# Mutating a minibinder against a pentapeptide repeat protein

The target was a pentapeptide repeat-containing protein from Bacillota, possibly a single domain of it. The site lay along a helical stretch near its N-terminus and extended onto loops from later in the chain.

Target sequence: MTEQTPEAILGIDVVSHRFKVNEYLKETSRVYREGTPVRKRKPDYIGVNLKGQNLRGQDFRGTLMIAANLKGADARKADFIGADLRDADLSGTDLSGALFLTQSQVNSAKGDKDTKLPERLRRPGHWERQ

Starting minibinder, 91 residues: LTKEEREDIKFIEENMQRIRLAMWATLENPNEKAPELIKQAIKELKAVVELSSPYVREKFKKQMERLEKEYEEFLKELKPKLKAKRKAKNN

Computed backbone of the complex, before any changes:
């Protein structure tokens, strides 16, 4: 039986703690959506027209949303973890409170002056037309 | 900074923000399960900080204390919202 060093044991503990942080937070997203009407999730939204739709609390985890039309949609509380938003149109979309939306996802998408983002995210320069 | 320290800092910063977003989302759509889940996420994130290098621990010491205070305020704000939601559900 091989004994592990204290450093190796501590390394295993950190990885375990990181995993648990992620799992607890994923569960908060699931629980958050339990009381919210949510459409049946599709794995592929490429080029799909979601203009003006009520997408509150929608589960978009890991979905392909390349070139999806989200113009004017209400995407508050929607979960975008791992979603591919390249060239998606977020013009006028309300993403305030969107869960796990990243700057990289926003930078990959289109948007305008009426797009509402979570406070921690910045409007990309390529959205500027004025 | 070492590679390990940069990875730890990135992980801690990202997940502190995710915890805040989870608290915000819960205040917008109250539920009884989220408080314990968020508490456990904070506990586990605190363990990540405590197992990090001395530099990383010192960097996040005050920020973790602030996050714990934010959690306490979150609980105070959530309690009346949960009570109101129970009344509406029972009617």

All structures and outcomes here were computed predictions, and no binding was measured.

The binder's first two helices and their connecting loop lay against the target, running from target Asp13 to Glu34 and reaching target Gly97, Phe100 and Arg120. Each mutant was made from, and compared with, the parent sequence, meaning the best design up to that point.

## 1. Asparagine 15 to aspartate, leucine 37 to lysine

Binder Asn15, in helix 1, rested on target Val21, and binder Leu37, in helix 2, lay against target Glu27 and Thr28. The complex bearing both mutations was predicted to be far looser than with the parent sequence. No reliable pose emerged, so new contacts could not be read. Placing charges at two packed positions may have cost too much in lost hydration.

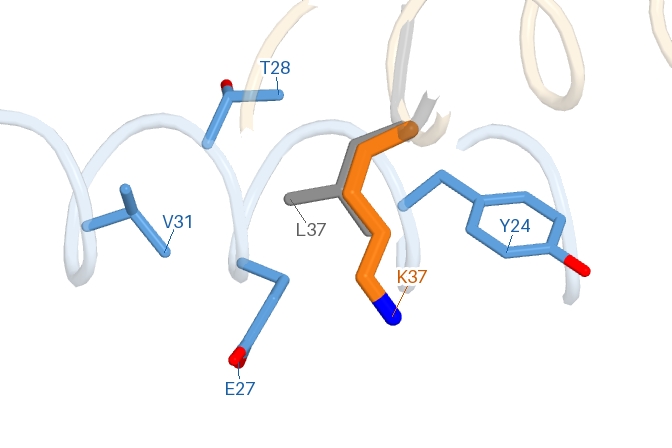
Leucine 37 to lysine near target Tyr24, Glu27, Thr28 and Val31, with the old side chain gray, the new one orange and target residues blue. These views use one predicted model apiece and draw its polar contacts as dashes; a bond that most other predictions lack is treated as absent in the text.

## 2. Phenylalanine 11 to methionine, alanine 25 to tyrosine

In binder helix 1, Phe11 covered target Arg18 and Val21, while Ala25 met target Tyr32. With these mutations, binding was predicted to be compromised. The binder's placement became uncertain. Losing a flat ring at 11 or crowding the space at 25 could each have been responsible.

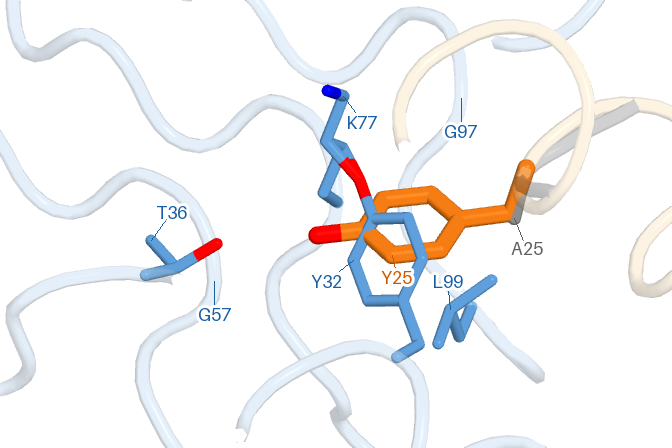
Alanine 25 to tyrosine, with target Tyr32, Lys77, Gly97 and Leu99.

## 3. Phenylalanine 11 to glutamate

Binder Phe11, lying on target Arg18 and Val21, was now changed alone. In a word, the prediction was worse. There was no dependable pose. Glutamate could in principle pair with the arginine, but a nonpolar surface against the valine and the arginine's carbon chain apparently mattered more.

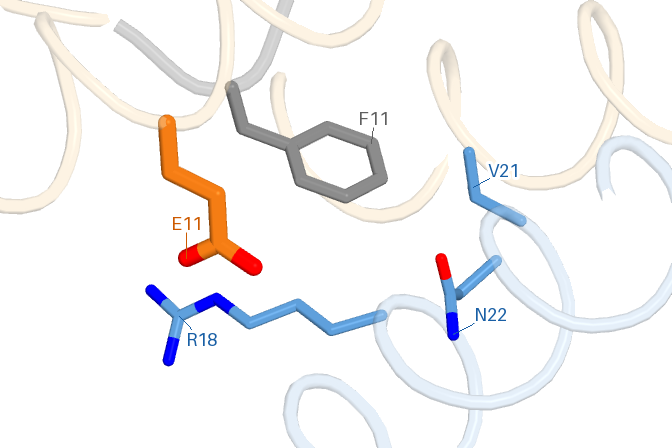
Phenylalanine 11 to glutamate, with target Arg18, Val21 and Asn22.

## 4. Isoleucine 38 to valine, glutamate 44 to lysine

In binder helix 2, Ile38 grazed target Thr28, while Glu44 hydrogen-bonded to target His17 and lay against target Lys20 and Tyr24. The modelled complex was much looser than with the parent sequence. Its geometry was unresolved. Reversing a charge beside target Lys20 seemed a likelier cause than trimming a methyl group, though neither was tested alone.

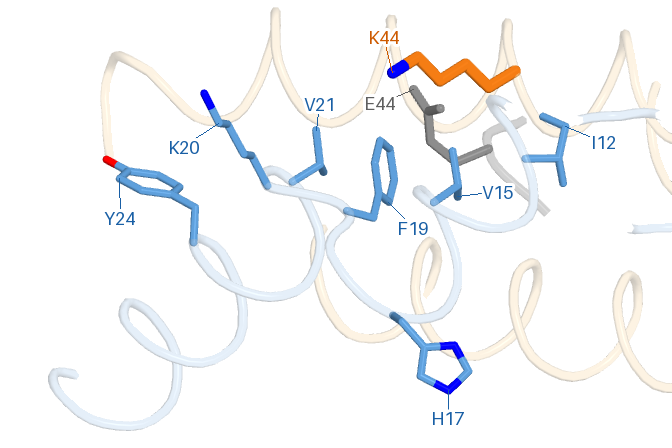
Glutamate 44 to lysine, with target His17, Lys20, Val21 and Tyr24.

## 5. Asparagine 31 to tyrosine, glutamate 44 to leucine

Asn31, in the binder's loop, touched target Val31, and binder Glu44 held the hydrogen bond to target His17. Replacing both was expected to compromise binding severely. The mutant could not be placed with confidence. Leucine's side chain cannot hydrogen-bond, which may explain the loss, although the bulkier loop residue could have contributed.

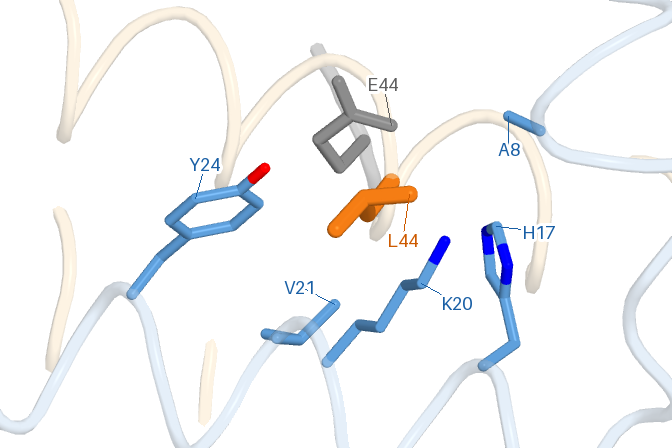
Glutamate 44 to leucine, with target His17, Lys20, Val21 and Tyr24.

## 6. Glutamine 40 to leucine, glutamate 44 to tryptophan

Binder Gln40 and Glu44, a helical turn apart, both leaned on target Tyr24. The computed verdict was far worse. No trustworthy pose was found. This was another steep decline involving Glu44, suggesting that an acid suited the space by target His17 and Lys20, although a second mutation was present each time.

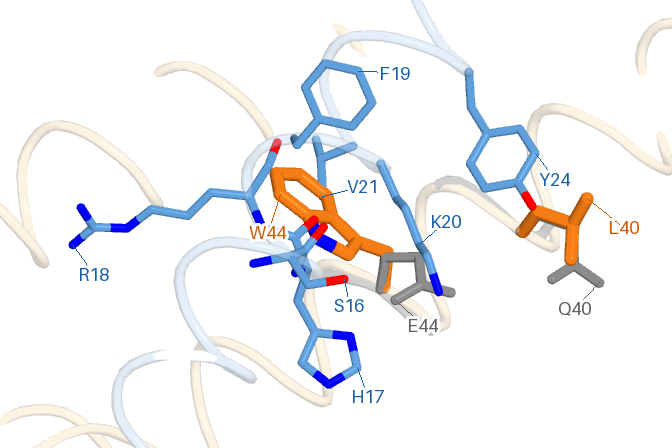
Glutamate 44 to tryptophan and glutamine 40 to leucine, with target His17, Lys20, Val21 and Tyr24.

## 7. Phenylalanine 11 to asparagine, alanine 25 to leucine

Binder Phe11 sat on target Arg18 and Val21, and binder Ala25 on target Tyr32. The mutant complex was predicted to be looser than with the parent sequence. Its contacts could not be assigned. A small amide probably replaced the ring poorly, and leucine may have been too large for position 25.

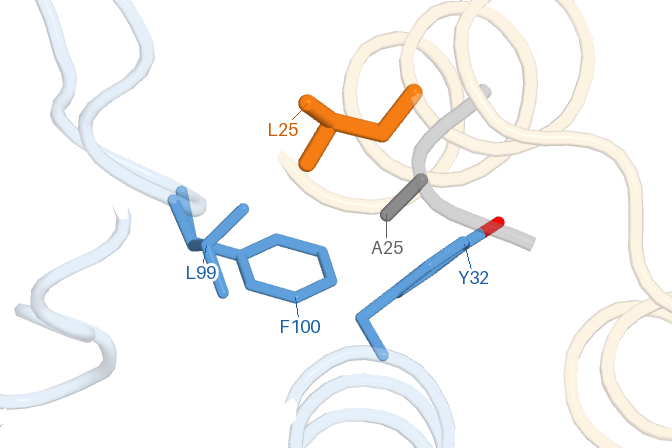
Alanine 25 to leucine, with target Tyr32, Leu99 and Phe100.

## 8. Valine 48 to threonine, leucine 51 to lysine

Late in binder helix 2, Val48 met target His17 and Arg18, and Leu51 met target Asp13 and Val14. Modelled binding was impaired by the pair. The pose was uncertain. Both mutations added polarity to a hydrophobic patch, and any attraction between lysine and target Asp13 apparently did not compensate.

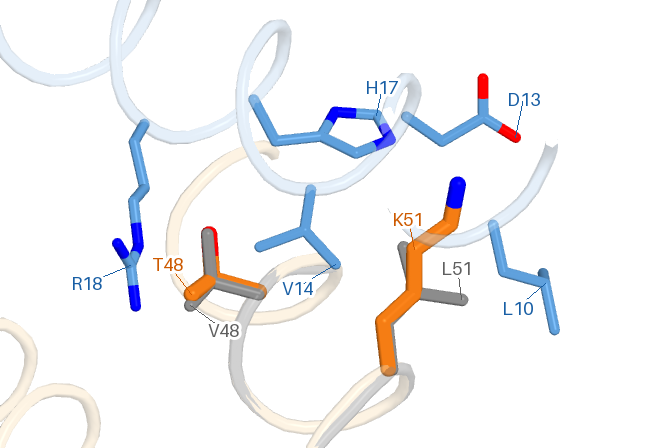
Leucine 51 to lysine and valine 48 to threonine, with target Asp13, Val14, His17 and Arg18.

## 9. Glutamate 7 to tryptophan

Glu7, early in binder helix 1, only brushed target Arg18. In a word, the prediction was neutral, and the parent sequence was kept. The new tryptophan did lie against that arginine. Its added contact may simply have offset the loss of a weak charge attraction.

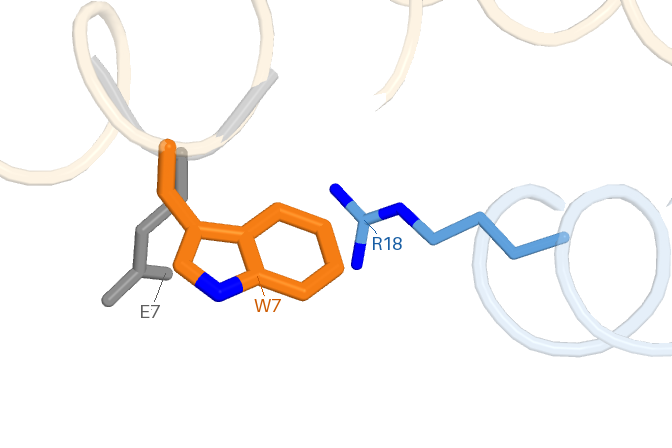
Glutamate 7 to tryptophan, with target Arg18.

## 10. Glutamate 28 to methionine

Glu28, at the end of binder helix 1, had no consistent contact with the target. The complex bearing methionine was computed to be looser than with the parent sequence. Methionine found no steady partner either, so the contacts did not explain the result.

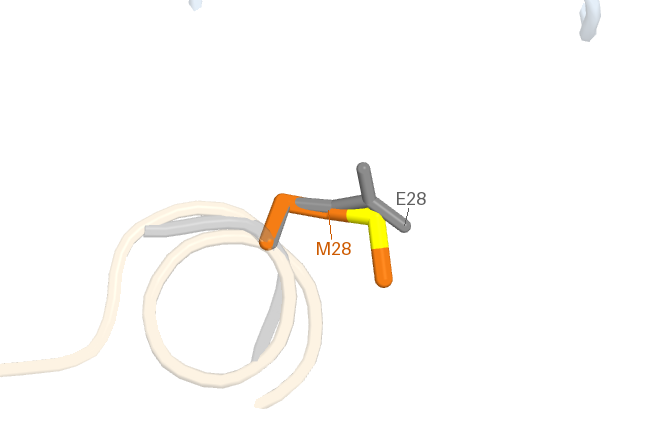
Glutamate 28 to methionine, with no target residue near enough to draw.

## 11. Alanine 25 to serine

Binder Ala25 presented its methyl group to target Tyr32. With serine there, binding was predicted to improve, and this mutant became the parent sequence.

Ser25 lightly touched target Tyr32, Ala98, Leu99 and Phe100. Elsewhere, binder Glu44 gained contact with target Val21, binder Lys33 was no longer close to the like-charged target Arg30, and binder Asn29 lost its hydrogen bond to the backbone of target Tyr32. A small hydroxyl plausibly suited the tight space beside the target's loop, though reduced repulsion may also have helped.

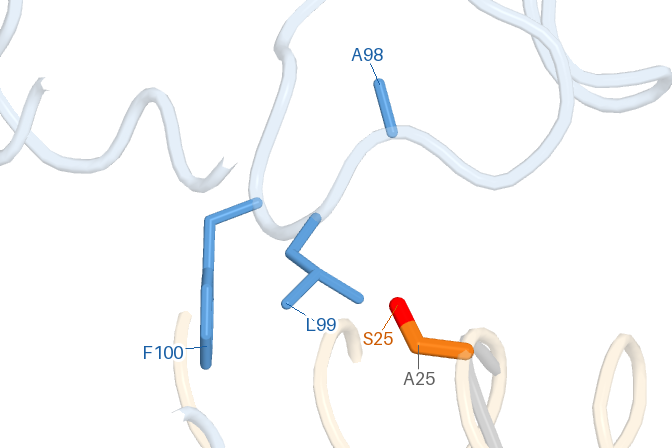
Alanine 25 to serine, with target Ala98, Leu99 and Phe100.

## 12. Serine 25 to phenylalanine, leucine 37 to tyrosine

Binder Ser25 sat between target Tyr32 and the loop around target Leu99, while binder Leu37 now contacted target Tyr24, Glu27, Thr28 and Val31. In short, the prediction was far worse. No convincing pose remained. An aromatic ring may have overfilled either space.

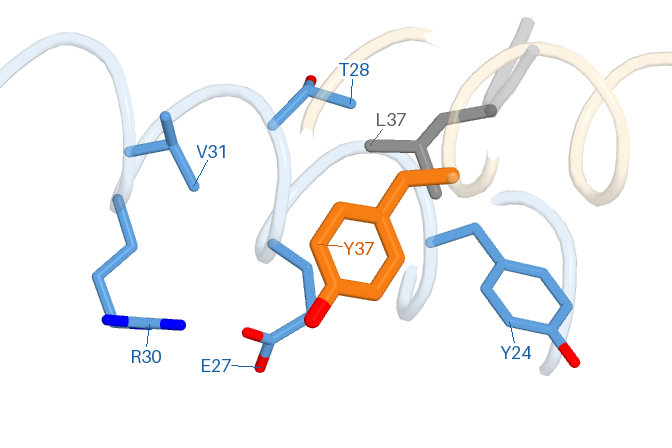
Leucine 37 to tyrosine, with target Tyr24, Glu27, Thr28 and Val31.

## 13. Alanine 47 to serine

Ala47, in binder helix 2, rested against target His17. The predicted complex was about as tight as with the parent sequence, which was retained. Serine kept the same contact, suggesting that the hydroxyl fitted but added nothing useful.

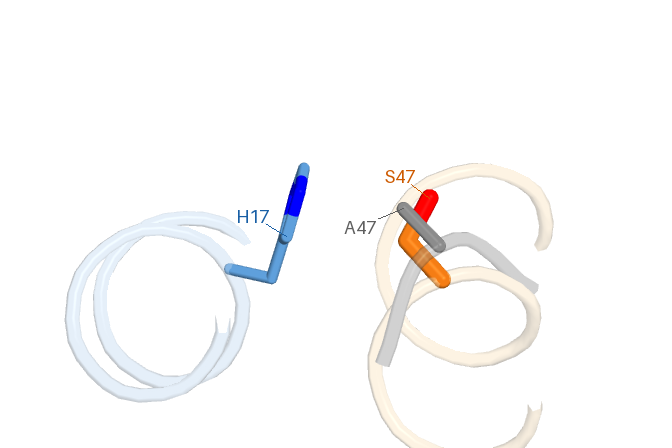
Alanine 47 to serine, with target His17.

## 14. Leucine 37 to tryptophan, leucine 45 to aspartate

Binder Leu37 nestled among target Tyr24, Glu27, Thr28 and Val31, while Leu45, on the same binder helix, skimmed target Val21. These mutations were expected to damage binding badly. The arrangement of the chains was unreliable. Tryptophan may have been too bulky, and aspartate, a poor helix former, put a charge near a nonpolar surface.

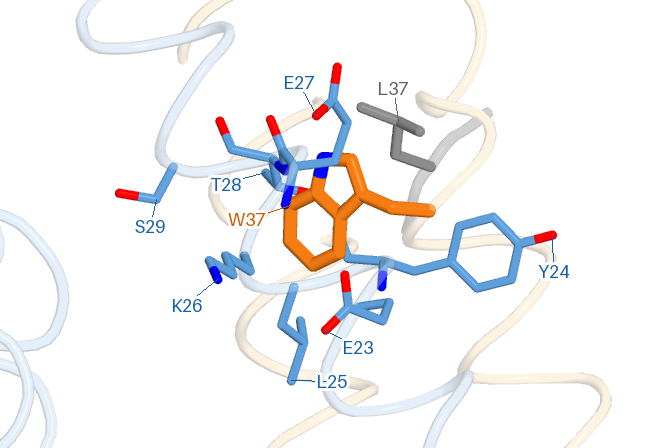
Leucine 37 to tryptophan, with target Tyr24, Leu25, Glu27 and Thr28.

## 15. Asparagine 15 to threonine

Binder Asn15 lay against target Val21. In a word, the modelled result was worse. Threonine made only glancing contact with target Val21 and Leu25, so its shorter, branched side chain probably reached that surface less well.

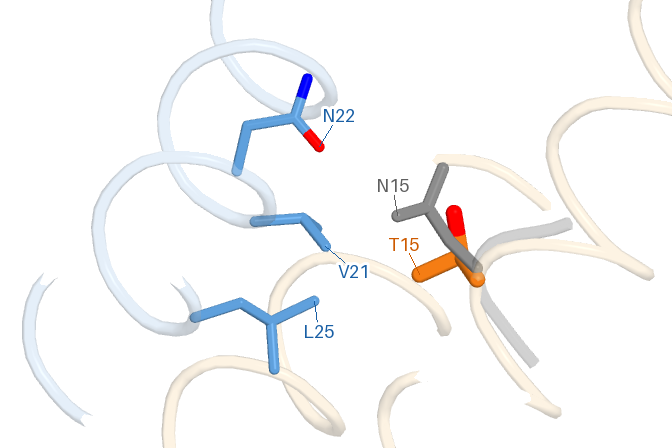
Asparagine 15 to threonine, with target Val21, Asn22 and Leu25.

## 16. Leucine 37 to threonine, alanine 41 to glutamate

Binder Leu37 covered the patch around target Thr28, and binder Ala41, a turn further on, faced target Leu25. The complex was predicted to be far looser than with the parent sequence. No pose could be trusted. Threonine may have left the patch underfilled, while glutamate likely forced bulk and charge against a leucine.

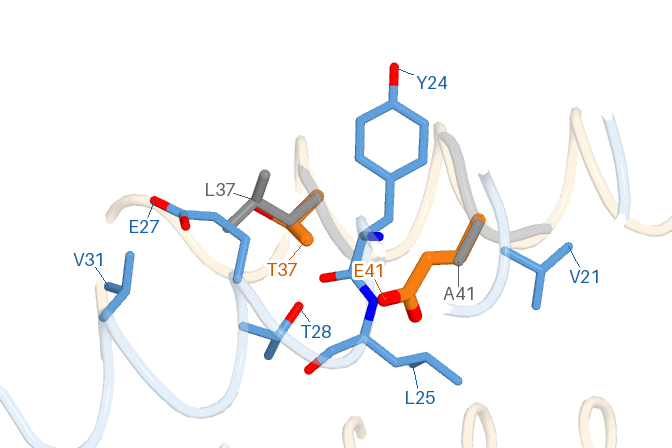
Leucine 37 to threonine and alanine 41 to glutamate, with target Tyr24, Leu25, Glu27 and Thr28.

## 17. Asparagine 15 to tyrosine, asparagine 31 to threonine

Binder Asn15 touched target Val21, and binder Asn31 by now only grazed target Val31 and Tyr32. Together the mutations improved predicted binding, and both entered the parent sequence.

Tyr15 spread across target Val21, Asn22 and Leu25 and hydrogen-bonded to that asparagine, while Thr31 settled onto target Val31 and Tyr32. Binder Ser25 gained a hydrogen bond to the backbone of target Phe100, and binder Leu21 and Thr26 met target Thr102 and Tyr32, respectively. Binder Arg18 lost contact with target Leu25. A long ring with a polar tip seemed well matched to the mixed surface facing position 15, but the credit could not be divided between the mutations.

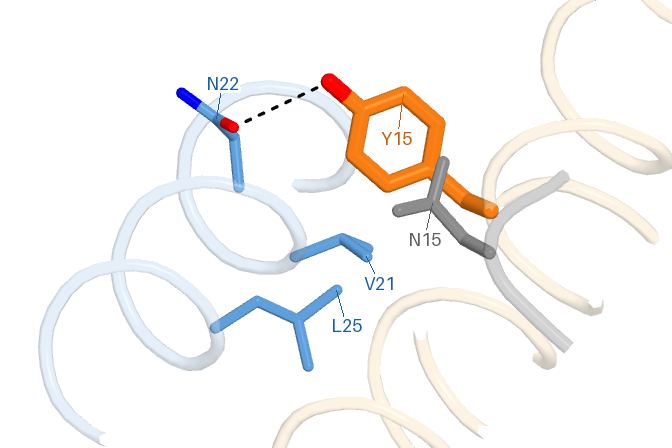
Asparagine 15 to tyrosine, with target Val21, Asn22 and Leu25.

## 18. Tryptophan 24 to tyrosine, threonine 26 to valine

In binder helix 1, Trp24 now lay on target Arg120, and Thr26 both touched and hydrogen-bonded to target Tyr32. In a word, the prediction was better, and both mutations were carried forward.

Tyr24 kept the arginine contact, whereas Val26 only brushed target Tyr32. Binder Asn29, Leu37 and Ile38 gained packing against target Tyr32, Val31 and Thr28, respectively. Binder Leu21 left target Thr102, and hydrogen bonds disappeared between the binder's Ala22 backbone and target Tyr32, and between binder Asn29 and the target's Gly97 backbone. The mutated residues' own contacts did not explain the gain, which may have come from their neighbours settling more closely.

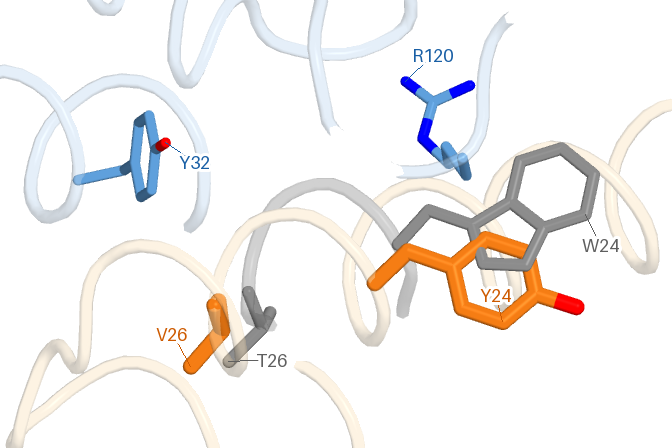
Tryptophan 24 to tyrosine and threonine 26 to valine, with target Tyr32 and Arg120.

## 19. Leucine 21 to isoleucine, valine 48 to threonine

Leu21, in binder helix 1, rested on target Phe100, and binder Val48 on target His17 and Arg18. The modelled complex was looser than with the parent sequence.

Ile21 kept target Phe100 and added target Arg120, but Thr48 only skimmed target His17, Arg18 and Val21. Binder Arg18 regained target Leu25, while binder Lys33 lost its salt bridge to target Glu34. Weaker packing at 48 was a plausible cause, consistent with mutant 8, although threonine was never tested there alone.

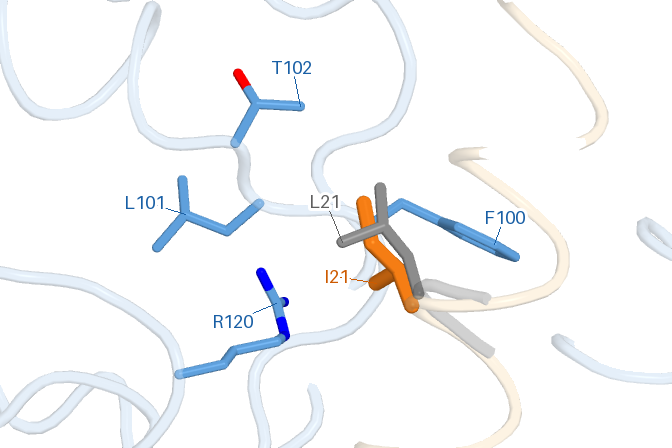
Leucine 21 to isoleucine, with target Phe100, Leu101, Thr102 and Arg120.

## The resulting design and the target's preferences

The best design was mutant 18, which carried Tyr15, Tyr24, Ser25, Val26 and Thr31 as its changes from the start. It was predicted to bind far better than the starting design, with a confidently modelled interface.

Final sequence: LTKEEREDIKFIEEYMQRIRLAMYSVLENPTEKAPELIKQAIKELKAVVELSSPYVREKFKKQMERLEKEYEEFLKELKPKLKAKRKAKNN

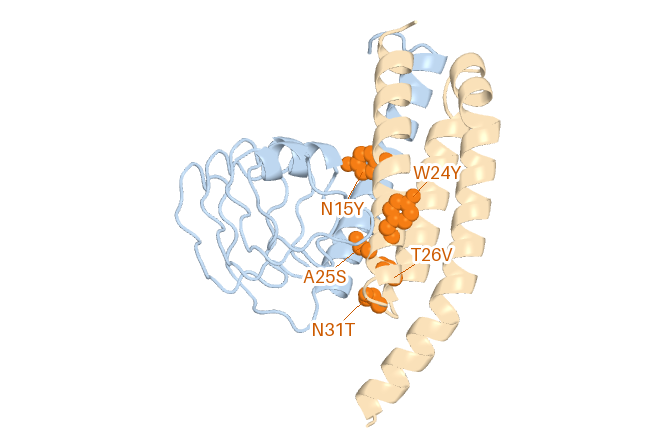
The whole final complex, with the target pale blue, the binder pale orange and side chains that differ from the start as orange spheres.

Along the target's helix, the predictions favored a largely nonpolar binder face: phenylalanine at 11 and tyrosine at 15 over target Val21, leucine at 37 by target Thr28, alanine at 41 against target Leu25, and aliphatic residues at 48 and 51. They also favored keeping binder Glu44 beside target His17 and Lys20. Salt bridges flanked this face, joining binder Asp8 to target Arg18 and binder Lys33 to target Glu34.

Toward the target's loops, the favored design set binder Arg18, Leu21 and Ala22 against target Phe100, and an aromatic residue at 24 against target Arg120. Binder position 25 favored the small, polar serine, which in the final model hydrogen-bonded to the backbone of target Ala98. Nearby, binder Thr31 covered target Val31 and Tyr32.

Binder positions 7 and 47 each tolerated the one change tried. The predictions disfavored glutamate at 11, threonine at 15 and methionine at 28, each tested alone. On the less certain evidence of paired mutations, they also argued against bulk at 25, replacing Leu37 or Glu44, acids at 15, 41 or 45, and added polarity at 48 and 51.